# Designing a minibinder against a ribosomal protein acetyltransferase

The target was ribosomal protein S18-alanine N-acetyltransferase from Methanopyri.

Target sequence: MTGAEGVRYTDRYGNPILVRRAKKSDLPRITEIEELAFPKSPYPTYVFLWNLSCNPEGFLVAERCGEVAGYIIFETRPLSGEGHIVSIAVHPDHRRVGVGTVLMAEAERRIAEAGYDVVRLEVRESNFGARRFYERLGYRPERRVPRYYDDGETAIVMVKELRRDEEASPSRRVDR

Starting binder: MSEEYRRLRRELRSALIRFEEIVTSENPDEAALEAVIARVYSLKYQLGGSPQFFRRDDESFDQ

All structures and binding changes here were predicted computationally, and none was measured.

## The binder's two helices and tail loop

In trial 1, I17→W + K44→Y + F53→Y was predicted to weaken binding, so the starting binder remained the current lead. On the first helix, W17 lay against target Y46, as isoleucine had. On the second, Y44 gave up lysine's salt bridge to target E75. In the tail, Y53 added contact with target V86 and a hydrogen bond to target N51. The binder also shifted, and no single mutation could be blamed.

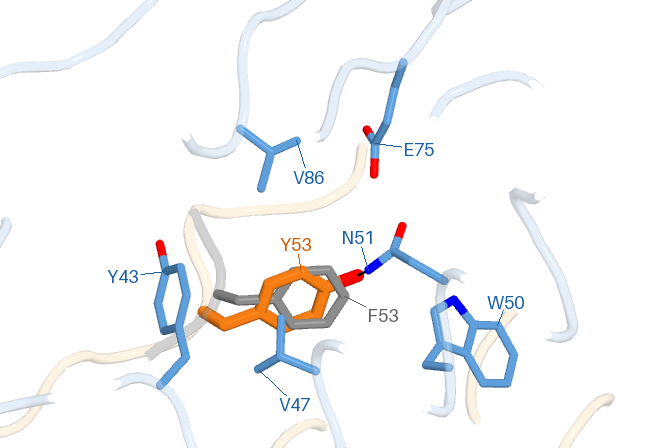
F53→Y near target Y43, N51 and V86, with the old side chain gray, the new one orange and target residues blue. These views use one predicted model apiece and draw its polar contacts as dashes; the text goes by what most predictions agree on, which may be fewer bonds.

In trial 2, L16→W + Q52→I + R55→W gave a much lower predicted affinity. W16 still met target Y46 and W50, but the binder moved, and neither new tail residue found a lasting partner. Gone were Q52's hydrogen bonds to target V86 and Y148, and R55's salt bridge to target E34.

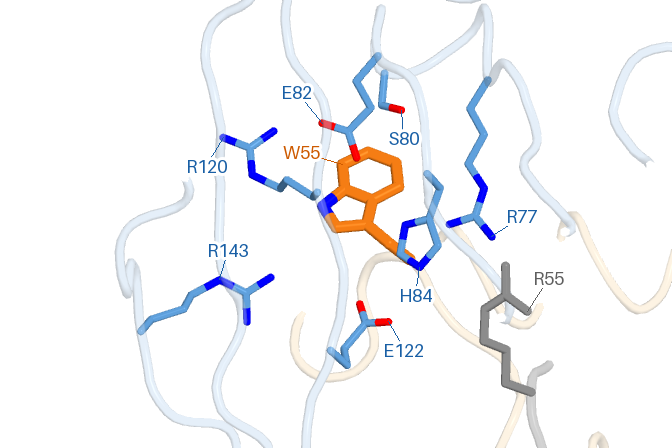
R55→W near target R77, H84 and E122, with the old binder overlaid on the new pose.

The Q52→S + F53→Y + R56→Y variant of trial 3 was predicted to bind about as well as the current lead and was set aside. Serine, small but still polar, kept a hydrogen bond to target Y148. Y53 only grazed the target, while Y56 settled against target R124.

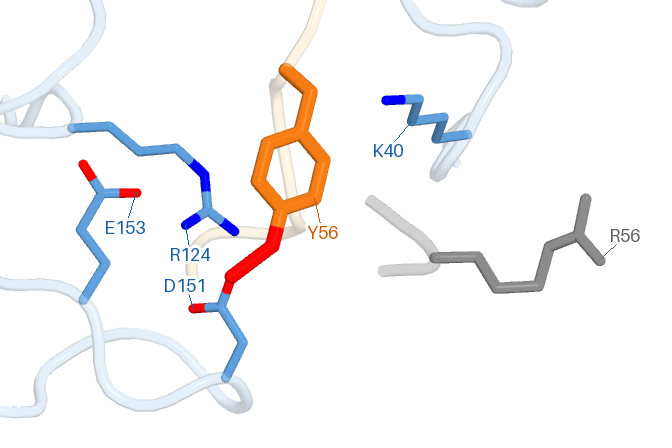
R56→Y near target R124 and D151, with the old binder overlaid on the new pose.

After R13→Q + L16→D + E20→A in trial 4, modelled binding fell sharply. The binder could not be placed reliably, so its new contacts were unknown. L16 had rested against target Y46 and W50, and a charge beside those rings was plausibly costly, though E20's packing against target Y46 and L49 may also have mattered.

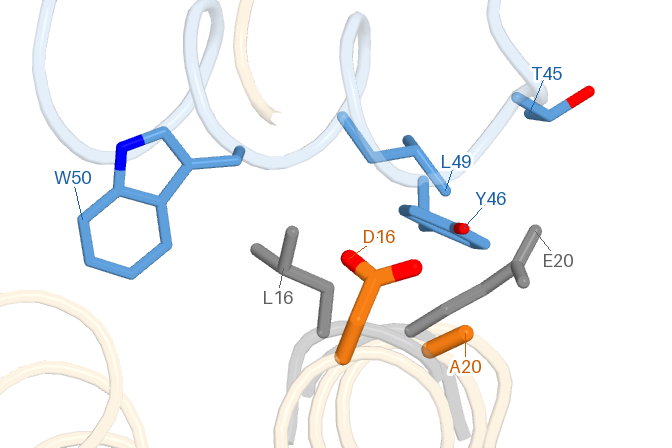
L16→D + E20→A near target Y46, L49 and W50, with the variant overlaid on the earlier pose.

Trial 5's prediction for Q52→S + S60→D + F61→E suggested unchanged binding. S52 stayed against target Y148 without glutamine's hydrogen bonds. Binder positions 60 and 61 hardly engaged the target before or after, perhaps explaining why they accepted acids.

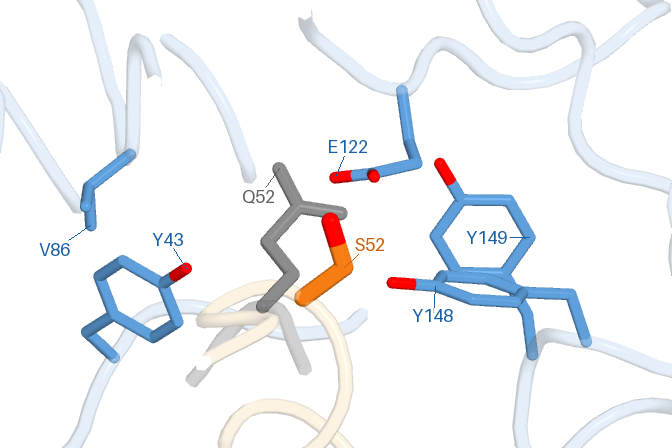
Q52→S near target V86 and Y148.

Given F54→L in trial 6, expected binding was essentially unaltered. The binder shifted so that L54 leaned on target Y43, which F54 had only brushed, while binder F53 lost that contact. One hydrophobic neighbor may have stood in for the other.

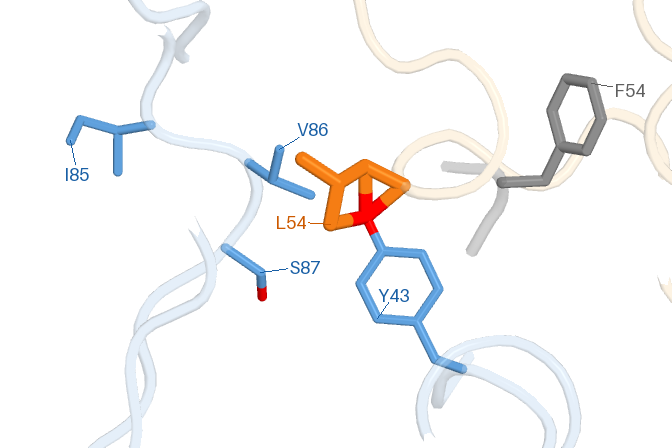
F54→L near target Y43 and V86.

With R13→Q + E20→D + Y41→L in trial 7, the binder was predicted to hold on far less tightly. Q13 gained a hydrogen bond to target Y46, and L41 retained contact with target W50, but the shorter D20 no longer reached target L49. Reduced coverage of this hydrophobic patch was one possible cause.

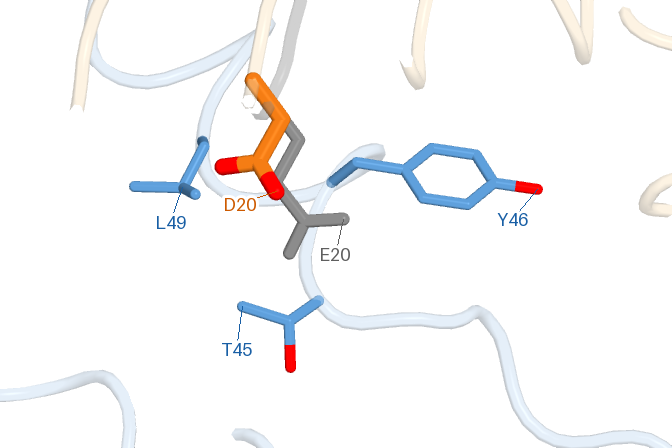
E20→D near target T45, Y46 and L49.

In trial 8, R9→Y + F54→Y + R55→H left predicted affinity about level. Salt bridges from R9 to target D150 and from R55 to target E34 disappeared. Perhaps in compensation, Y54 reached target V86 and H55 hydrogen-bonded to the backbone of target Y148.

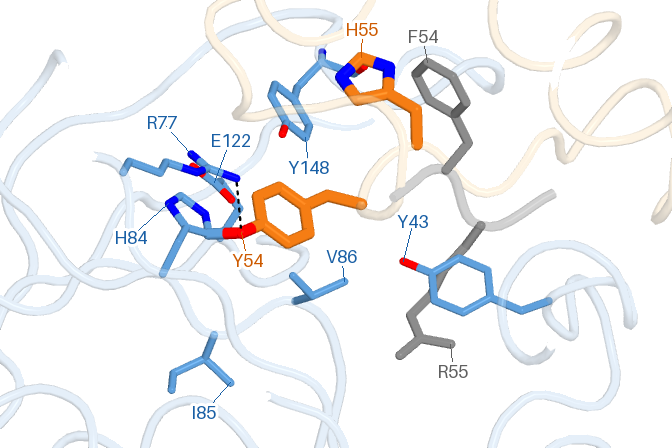
F54→Y + R55→H near target Y43, V86 and Y148, with the old binder overlaid on the new pose.

## The second helix and the tail

Trial 9's I37→Y + R55→D + S60→N variant was predicted to bind far worse. Y37 met target W50 and C54, as isoleucine had, but with more bulk. D55 traded the salt bridge to target E34 for one to target R124, landing near the target's acidic D150 and D151. N60 made only faint contact. Crowding or charge repulsion could have contributed.

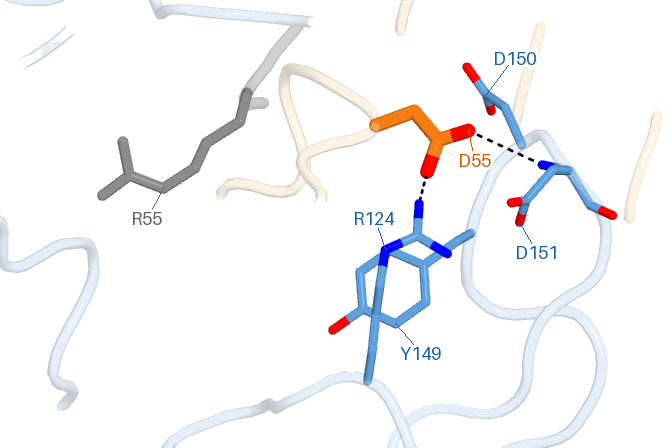
R55→D near target R124, D150 and D151, with the old binder overlaid on the new pose.

After V40→L + Q52→F + R56→Y in trial 10, computed binding dropped steeply. L40 still touched target W50, but binder I37 no longer did, possibly displaced by the longer side chain. F52 lost glutamine's hydrogen bonds and its hold on target Y148, while Y56 rested on target S41.

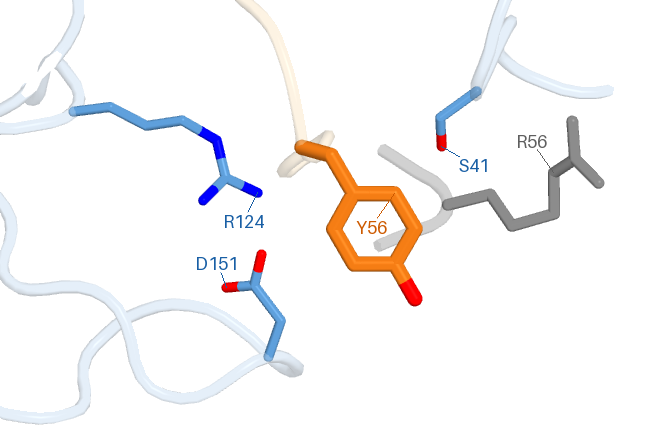
R56→Y near target S41 and R124, with the old binder overlaid on the new pose.

Modelling D57→Q in trial 11 suggested little change in binding. Aspartate had only skimmed target R124, and glutamine lay against target Y134 instead. The negative charge seemed dispensable.

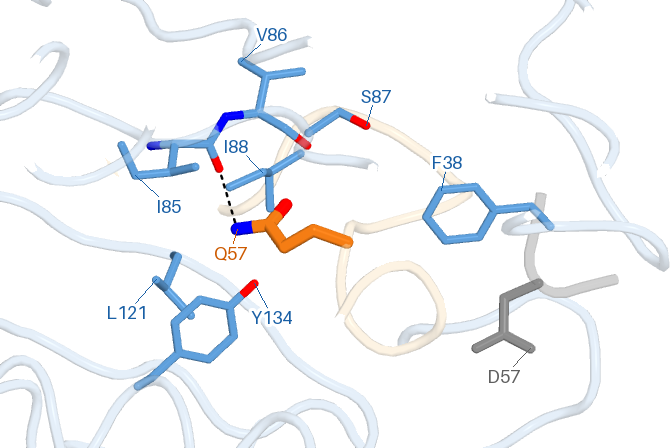
D57→Q near target Y134, with the old binder overlaid on the new pose.

Given K44→Y + F53→M + D57→Y in trial 12, expected binding held steady. The binder shifted, and a hydrogen bond from Y44 replaced the salt bridge to target E75. M53 met target W50, leaving target Y43 and V47 to binder F54, and Y57 hydrogen-bonded to target D151. These exchanges may have balanced out.

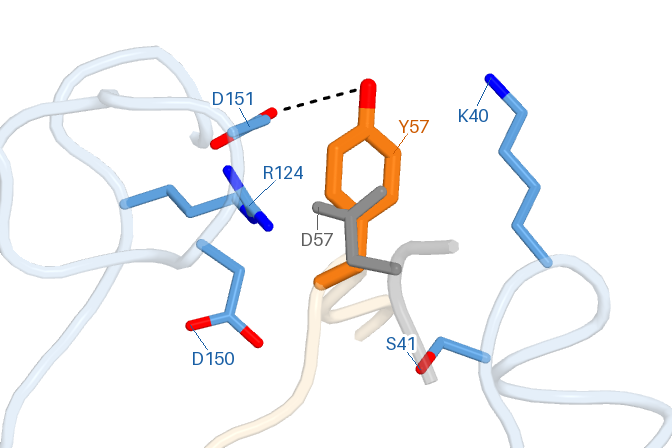
D57→Y near target R124 and D151.

With D57→R in trial 13, the binder was predicted to bind less tightly, despite a new salt bridge to target D150. It repositioned, with binder F54 replacing F53 against target Y43. A similar swap had been harmless before, so the contacts did not clearly explain the loss.

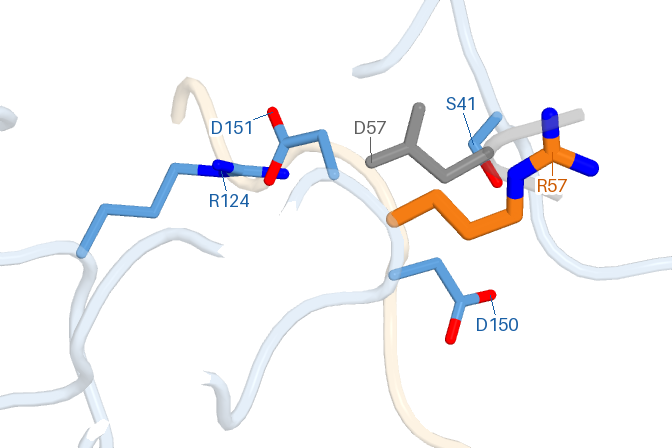
D57→R near target R124 and D150.

In trial 14, F53→K severely compromised predicted affinity. Phenylalanine had nestled against target Y43 and V47, whereas lysine lay against target Y148 in a shifted pose. A charged, flexible chain was probably a poor substitute for a ring on that hydrophobic surface.

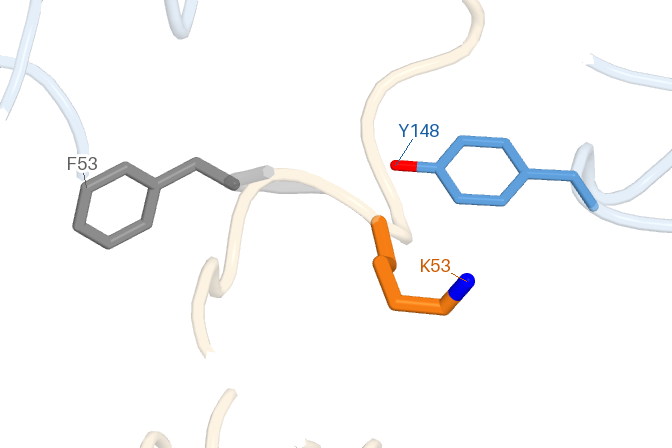
F53→K near target Y148, with the old binder overlaid on the new pose.

Trial 15's I37→W + S50→T + P51→M variant bound much worse in the prediction. W37 kept target W50 and C54 as partners, while T50 and M51 made only glancing contacts, like their predecessors. Together with trial 9, this hinted that binder position 37 had little room for a ring, though neither trial isolated it.

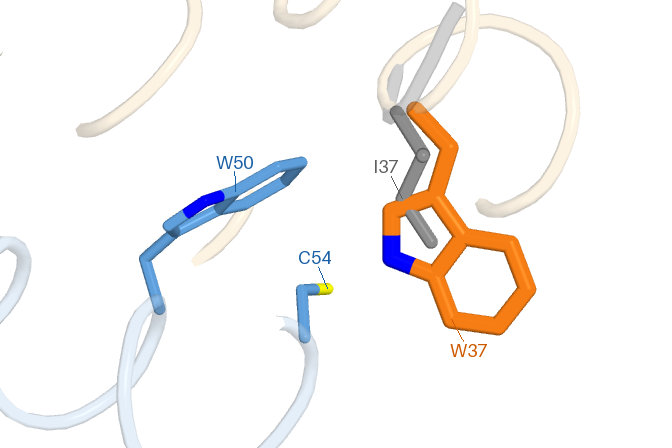
I37→W beside target W50 and C54.

## The tail around target Y43 and Y148

After R55→N in trial 16, modelled binding moved neither up nor down. Asparagine gave up the salt bridge to target E34, the hydrogen bond to target S87 and packing against target F38 and Y43. Well connected as it looked, the arginine was apparently not essential.

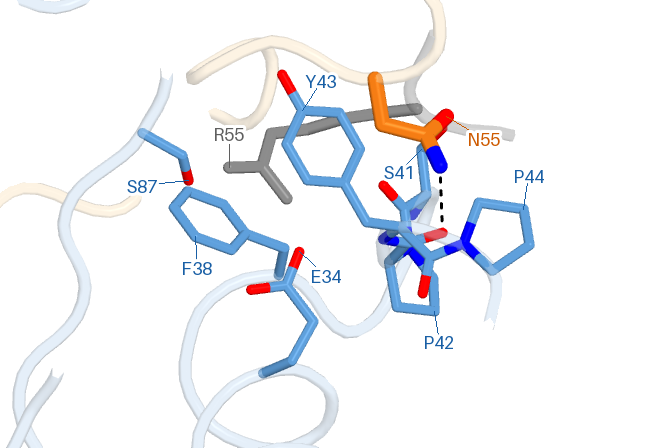
R55→N near target E34, S41 and S87.

Trial 17's prediction for F53→Y suggested better binding, and this variant replaced the starting binder as the current lead. Tyrosine preserved the ring's contacts with target Y43 and V47 and also reached target V86. Its hydroxyl probably suited a hydrophobic site with polar edges. In trials 1 and 3, accompanying mutations had apparently masked the benefit.

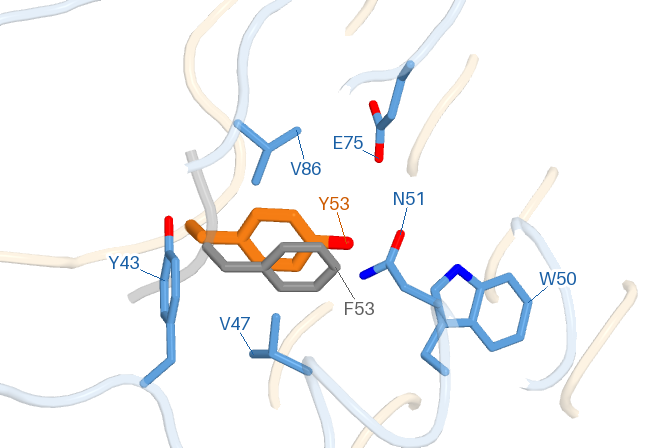
F53→Y near target Y43, V47 and V86.

Given F54→P on top of Y53 in trial 18, expected binding was about the same, and the current lead stayed. F54 had packed against target D150 in that lead, while proline only brushed the target around Y43 and V47. The binder shifted and Y53 gained contact with target W50, possibly offsetting the loss.

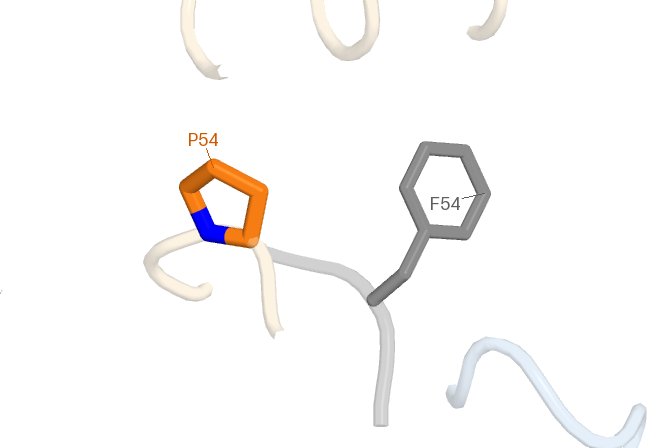
F54→P, with the old binder overlaid on the new pose and no target residue close enough to draw.

With P51→F + F54→P + D62→Y in trial 19, the binder was predicted to bind more tightly, and all three mutations were kept. F51 lay against target R77, whose flat, charged group can suit an aromatic ring, where P51 had met target E122 and Y148. P54 touched only lightly, and Y62 had no stable partner. As the binder shifted, Q52 gained packing against target Y148, and Y53 against target W50. Since F54→P alone had been neutral, the gain presumably needed at least one of the other mutations.

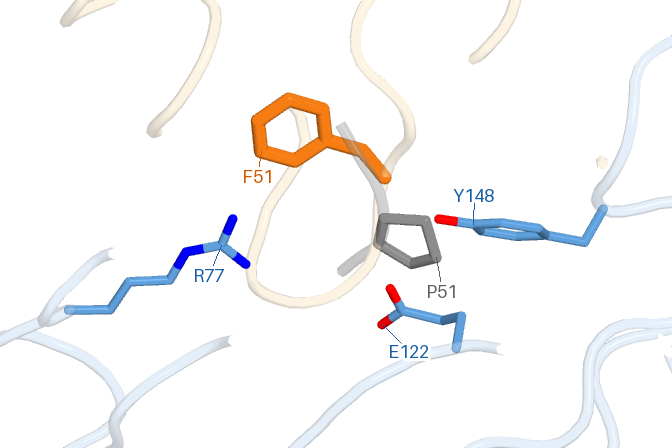
P51→F near target R77, E122 and Y148.

## The whole interface

The best design carried P51→F + F53→Y + F54→P + D62→Y and was predicted to bind far better than the starting binder.

Final binder: MSEEYRRLRRELRSALIRFEEIVTSENPDEAALEAVIARVYSLKYQLGGSFQYPRRDDESFYQ

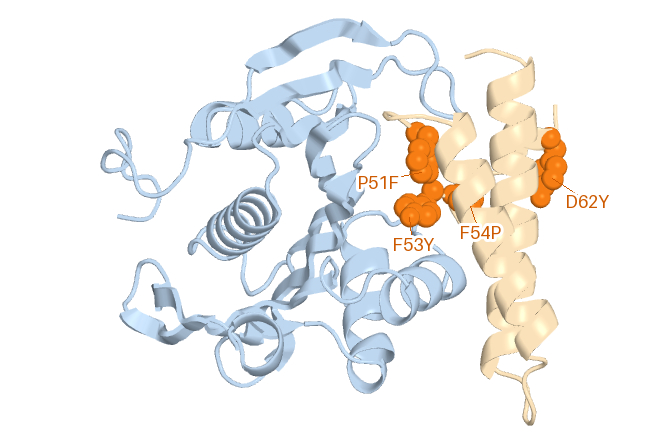
The final complex, with the target pale blue, the binder pale orange and the side chains changed from the start as orange spheres.

The predictions favored a binder whose helices covered target Y46, L49, W50 and C54 with hydrophobic L16, I17, F19, I37, V40 and Y41, helped by the reach of E20. Combinations that put a charge or a larger side chain at binder position 16, enlarged 37 or 40, or shortened 20 and 41 fared badly, although none of those mutations was tested alone.

In the binder's tail, the clearest preference was tyrosine at 53, which in the final model met target Y43, V47, W50 and V86 and hydrogen-bonded to target E75. Polar glutamine or serine seemed to suit position 52, beside target Y148, while F51, P54 and Y62 were favored only as a group. Salt bridges were a poor guide, as those from binder R9, K44 and R55 could each be lost in a variant with unchanged predicted binding. The predictions argued against lysine at 53, arginine at 57 and, more tentatively, hydrophobic side chains at 52.